Mutating a minibinder against a DUF721 domain

A tyrosine on one of the target's strands marks this site, which also takes in neighbouring strands and a helix near the start of the chain. The target is a DUF721 domain-containing protein from the Parcubacteria group, and the binder is a three-helix protein of 77 residues.

Target sequence: MAMKSLGEILKKQMKQQAPGWKHVEASLVVEKTNDVLLEFFGVESKRFAQAVYFKERTISITCLSSVMAQEIKLNEKKIITAINNKLGGQTVEKVRYLA

Starting binder: SNSEELSEDDEDEIVAAIIALVRLKLNNDGKISREELFDIIESVVAEITDEPPDEEALEGVEDLVDILKEYIEELQN

The predicted pose of the binder on its target:
């Protein structure tokens, strides 16, 4: 990784920028993705997976469990469709999985 | 070093993912080790940048364990 100290980046973001990250559309996409995960997988999703970021038509989902990641991958197209239905358009195209 | 800077969007995504994974780990296990924290960071950075972080990029992360735990606890209240 060709970047400055990650410790400095984390300090900056955590102490100064949590409220300043409000991108209304991105926040809504993340919220609807988490709603869809709850609808597809129930409360188990809250223990092991969380949508965290939306950029360039890609929703990033953290997964603590490989079983949960596999279940999301198996249902990826249905999940994308469900997210877009809640948004009323073709906003999400891809999922990035972060472990 | 002659490291290139990540875009602000990539930095934001990395930070959001790390915080979420730490929070999930704390909620499931009640704790997170230094090794687990470094594993999370390495995995997230590698996925987003297609390269693992080098040692210089990880400098200072060990001092953040208590800060991360405090930050996550504040969000859960």
């Amino acid at each position: 990784m060709a970047m400055k100290s990650l410790g400095e980046i984390l300090k900056k973001q955590m102490k100064q920028q949590a409220p300043g990250w409000k991108h209304v559309e991105a926040s809504l996409v993340v919220e609807k993705t988490n709603d869809v995960l709850l609808e597809f997988f129930g409360v188990e999703s809250k223990r092991f997976a969380q949508a965290v970021y939306f950029k360039e038509r890609t929703i990033s989902i953290t997964c603590l469990s490989s079983v949960m990641a596999q279940e999301i991958k198996l249902n990826e197209k249905k999940i994308i469709t469900a997210i877009n239905n809640k948004l009323g358009g073709q906003t999400v195209e891809k999922v990035r999985y972060l472990a | 070093s002659n490291s290139e800077e990540l875009s602000e969007d990539d930095e934001d995504e990395i930070v959001a993912a790390i915080i979420a994974l730490v929070r999930l780990k704390l909620n499931n296990d009640g704790k997170i080790s230094r090794e687990e924290l470094f594993d999370i960071i390495e995995s997230v950075v590698a996925e987003i940048t297609d390269e693992p972080p080098d040692e210089e990029a990880l400098e200072g992360v060990e001092d953040l364990v208590d800060i991360l735990k405090e930050y996550i606890e504040e969000l859960q209240n």

All structures and effects here come from computation, and none has experimental confirmation. Each step mutates the reference, meaning the best binder so far, and is compared with it.

If L becomes E at position 21 and L becomes I at position 68, is the binder predicted to be stronger or weaker? Much weaker. In the reference, binder L21 rests against target T62 and A99, and binder L68 against target M14. The variant cannot be placed reliably. Burying a charge where leucine sat is a plausible cost, though the reshaped side chain at 68 may also matter.

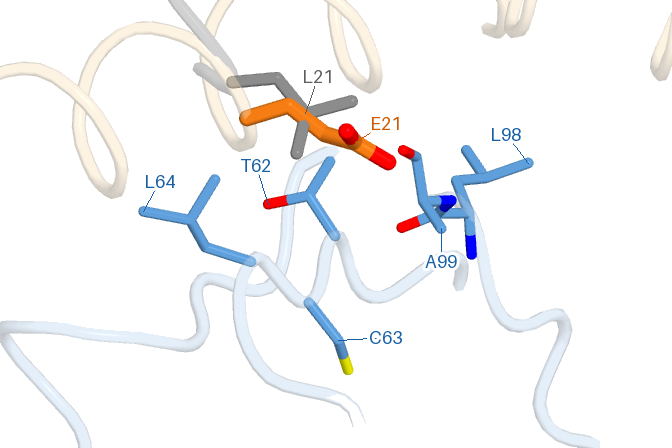
L to E at position 21, overlaid on the reference pose near target T62, L64 and A99, with the old side chain gray, the new one orange and target residues blue. Each close-up shows one of several predicted models, with close polar atoms joined by dashes; the text goes by what most predictions agree on, which may be fewer bonds.

Should A to I at position 16, with L to F at position 64, bind worse than the reference? Yes, worse by prediction. Binder A16 only grazes target V52, while binder L64 nestles against G7, L10 and K11 of the target helix. Both replacements add bulk, so crowding is possible, but the variant's position is too uncertain to show it.

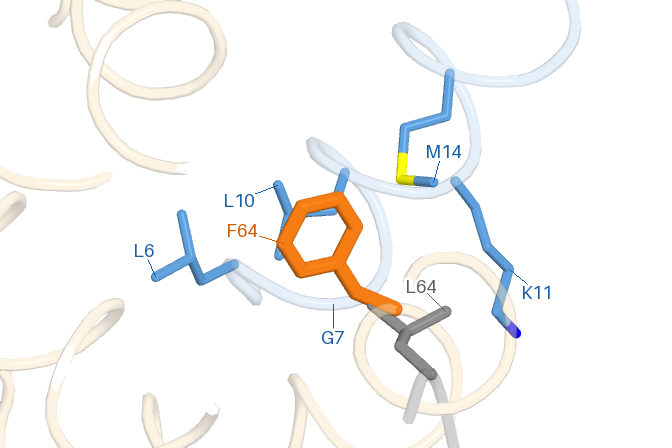
L to F at position 64, overlaid on the reference pose near target G7, L10 and K11.

After S to Q at position 43 and P to E at position 53, is binding expected to be more or less avid? Apparently neither. Binder residue 43 just brushes target A99 in both forms, and binder residue 53 has no lasting partner. Elsewhere, binder I67 and L68 settle on target L10, and L68 leaves M14, to no net benefit. The reference stays.

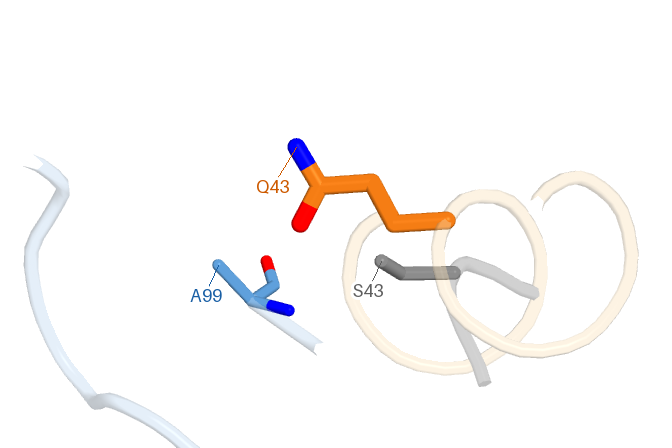
S to Q at position 43, beside target A99.

Would S to V at position 3 and A to Y at position 17 give a stronger or weaker predicted binder? Far weaker. Binder S3 hardly meets target M1, and binder A17 lightly touches target V52, T62 and L98. No dependable complex emerges. An alanine close to three residues may have little room for a ring, although the two mutations cannot be separated.

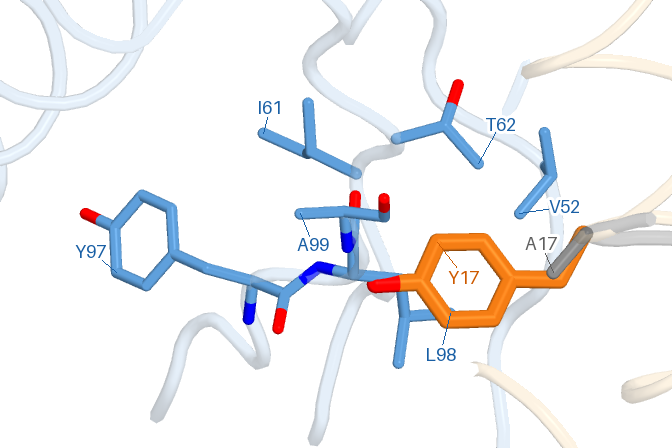
A to Y at position 17, overlaid on the reference pose near target V52, T62 and L98.

Is a variant with N to S at position 28 and A to Q at position 57 expected to fall below the reference? Yes, it should bind worse. Binder N28 hydrogen-bonds to target R47, including its backbone, and the shorter serine may not reach. Binder A57 lies against target M3 and shares a backbone hydrogen bond with target L6, a spot that may not suit a long polar group. With the new pose uncertain, either could be responsible.

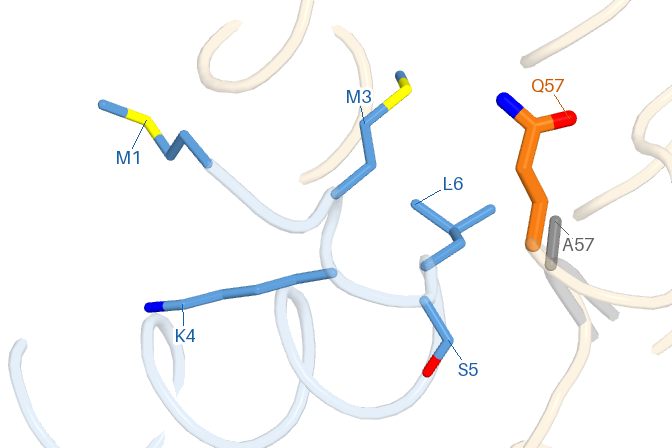
A to Q at position 57, near target M3, S5 and L6.

Following L to F at position 6 and E to L at position 13, does the modelled binder hold on more or less avidly? Much less avidly, it seems, and it finds no clear placement. Binder L6 has no regular contact. Binder E13, however, leans on target Y53, hydrogen-bonds to S60 and forms a salt bridge with R96. Leucine can make neither polar interaction, so it is the likelier cause.

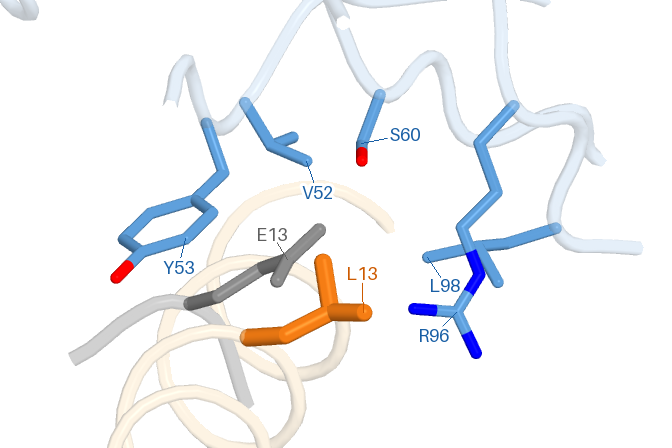
E to L at position 13, near target Y53, S60 and R96.

With S to I at position 3 and E to D at position 4, would you predict a stronger or weaker binder? Neither; it is comparable. Binder I3 now lies along target K4, S5 and L6, and binder residue 4 trades a backbone hydrogen bond with target M3 for a bond to the backbone of target K4. Further contacts appear nearby without an overall gain, so the mutations are not kept.

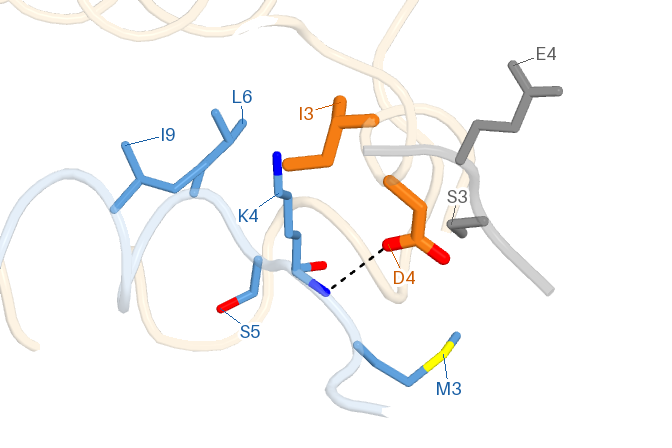
S to I at position 3 and E to D at position 4, with the old binder overlaid on the new pose near target M3, K4, S5 and L6.

Should A to L at position 17, together with L to I at position 64, bind worse than the reference? Yes, far worse in the prediction, with no trustworthy pose. Binder residue 17 again grows beside the target's V52, T62 and L98, and binder residue 64 again changes shape against its G7, L10 and K11. The repeats suggest close fits, but neither position is tested alone.

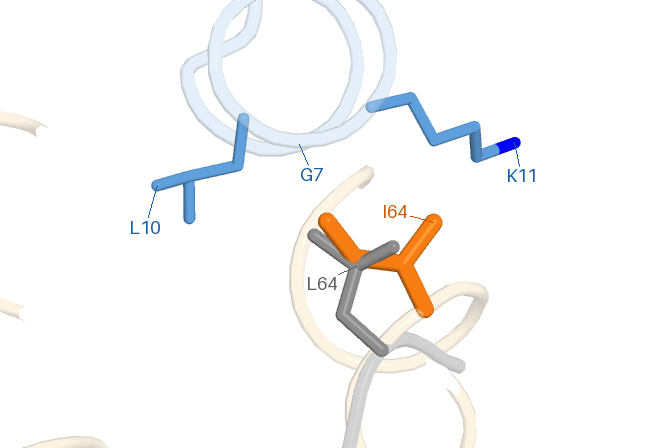
L to I at position 64, overlaid on the reference pose near target G7, L10 and K11.

After D to N at position 9 and L to I at position 21, is computed binding more or less avid? Less avid, it seems, and the placement is doubtful. Binder D9 skims target Y53 and K55, so losing its charge may reduce attraction to the lysine. Isoleucine remains nonpolar but branches nearer the backbone than leucine, so the surface at target T62 and A99 may select for shape as well as greasiness.

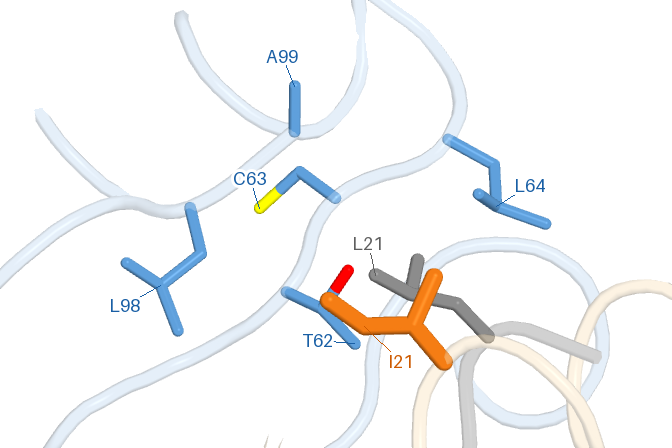
L to I at position 21, near target T62, L64 and A99.

If S becomes F at position 43 and E becomes R at position 59, is the predicted binder stronger or weaker? Much weaker. Binder S43 is marginal to target A99, and binder E59 bonds to target S5 through its backbone, which arginine also has. These contacts do not explain the loss, and the variant yields no reliable structure to inspect.

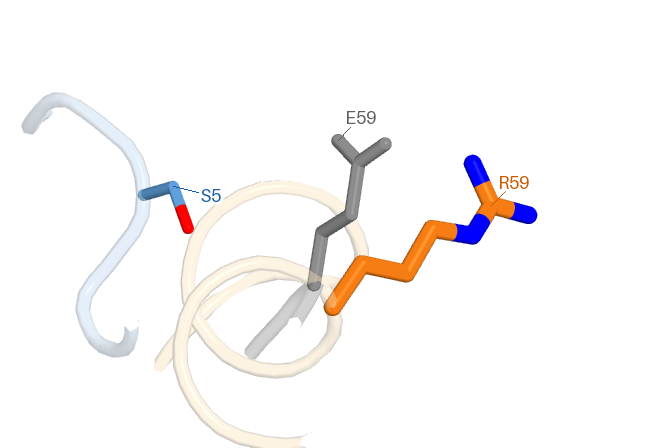
E to R at position 59, overlaid on the reference pose near target S5.

Is S to I at position 3, paired with A to V at position 57, expected to bind worse than the reference? No, it should bind better, and it becomes the reference. Binder I3 packs against target A2 and M3, where serine only grazed M1. Binder V57 keeps the contact with M3 but loses the backbone bond to target L6. Binder D9 gains a hydrogen bond to target Y53, and binder I67 and L68 move onto target L10. Nonpolar cover for the methionine may help, though I3 brought no gain alongside D4 and V57 is never tested alone.

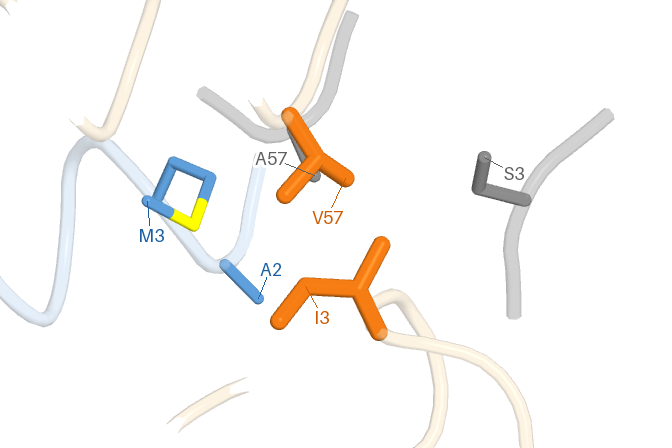
A to V at position 57 and S to I at position 3, with the old binder overlaid on the new pose near target A2 and M3.

After V to A at position 15 and E to Q at position 47, is binding predicted to be more or less avid? More avid, it seems, and both mutations carry forward. Binder A15 retains valine's contacts with target I9 and L10, while binder Q47 stays on target L98 and adds a hydrogen bond to the backbone of A99. Binder D12 and A16 gain backbone bonds to target Q13, and D12 a salt bridge with target K22, though the D9 bond disappears. Alanine may let the helices sit closer, and glutamine can donate a hydrogen bond where glutamate cannot.

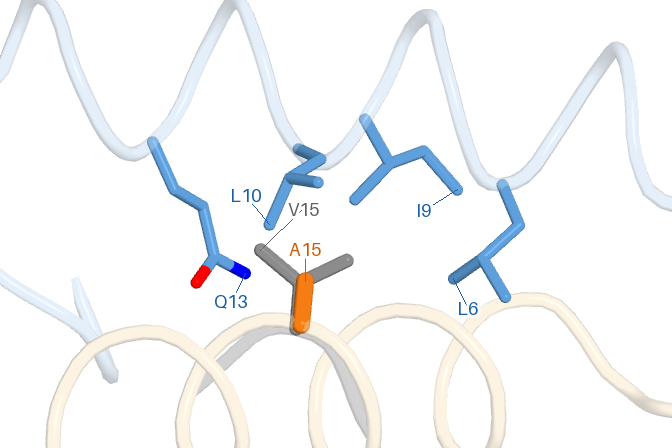
V to A at position 15, near target I9, L10 and Q13.

Would E to D at position 4 and E to L at position 11 make the modelled binder stronger or weaker? Stronger, so this is the new reference. Binder residue 4 goes from no stable contact to a faint one with target A2. Binder L11 gives up glutamate's hydrogen bond to target S5 but stays against I9, and binder V57 packs on target M3. Leucine probably suits the nonpolar I9 better than a charge does, though D4 may contribute.

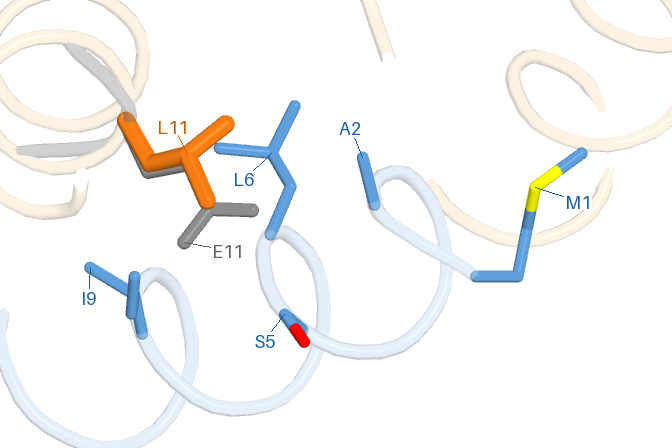
E to L at position 11, near target S5, L6 and I9.

Should G to K at position 60, with L to A at position 68, bind worse than the reference? Yes, it is predicted to be far worse. Binder K60 makes fuller contact with target M3 than glycine does, and binder L11 gains target L6. But binder residue 68 loses its hold on target L10 and merely brushes M14. A gap in the hydrophobic packing is the likely cost, although the lysine cannot be cleared.

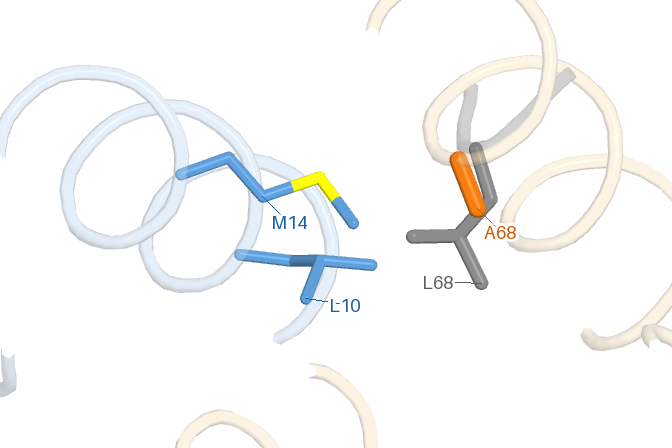
L to A at position 68, near target L10 and M14.

After D to E at position 12 and A to S at position 46, does computed binding become more or less avid? Apparently neither, so the reference stands. Binder E12 keeps the contacts with target Q13 and Y53, adds a hydrogen bond to Y53 and touches I9, but drops the salt bridge with K22. Binder L24 also loses target L64. Binder residue 46 has no consistent partner either way. Gains and losses appear to cancel.

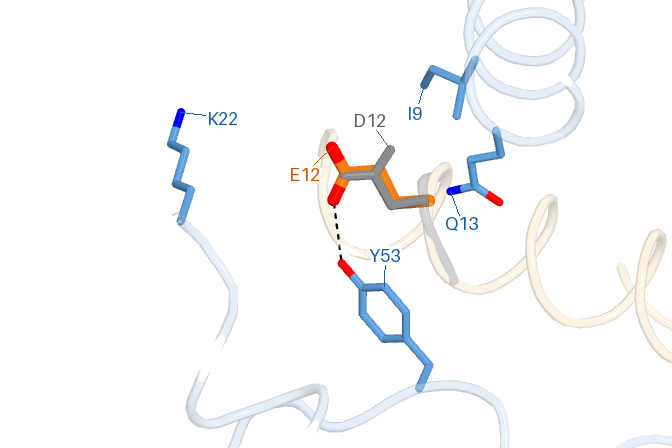
D to E at position 12, near target I9, Q13, K22 and Y53.

If D to E at position 12 comes with D to N at position 54, is the predicted binder stronger or weaker? Neither; it is comparable and is not kept. Binder E12 again exchanges the target K22 bridge for a Y53 hydrogen bond and contact with I9. Binder residue 54 stays clear of the target, and binder I67 picks up target M14. Either acid seems acceptable at 12.

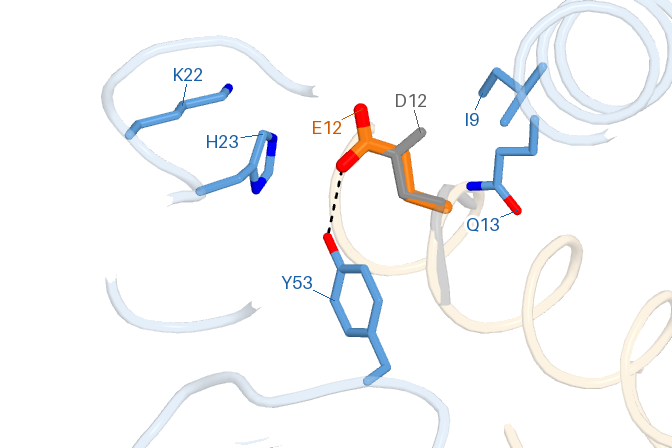
D to E at position 12, near target Q13, K22, H23 and Y53.

The best design overall carries I3, D4, L11, A15, Q47 and V57. It is predicted to bind far better than the start, and its modelled interface is confident.

Final binder: SNIDELSEDDLDEIAAAIIALVRLKLNNDGKISREELFDIIESVVAQITDEPPDEEVLEGVEDLVDILKEYIEELQN

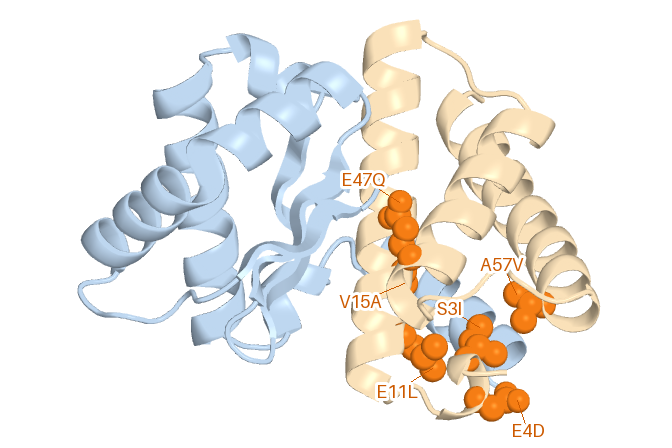
The final complex, with the target pale blue, the binder pale orange and side chains that differ from the start as orange spheres.

The predictions favor nonpolar cover for the target's first helix: binder I3 and V57 at target A2 and M3, L11 at I9, a small A15 at L10, and leucines at 64 and 68 against M3, L6 and L10. Around target Y53 they favor acids, with binder E13 reaching K55, S60 and R96, and either D or E at 12. Binder L21 covers target T62, L64 and A99, while the amides N28 and Q47 supply hydrogen bonds to target R47 and A99.

They disfavor variants that enlarge binder A16 or A17, replace the leucines at 21, 64 or 68, shorten N28 or remove the charge of E13. Because every mutation comes with a partner, these preferences are inferences, best supported where different pairs agree.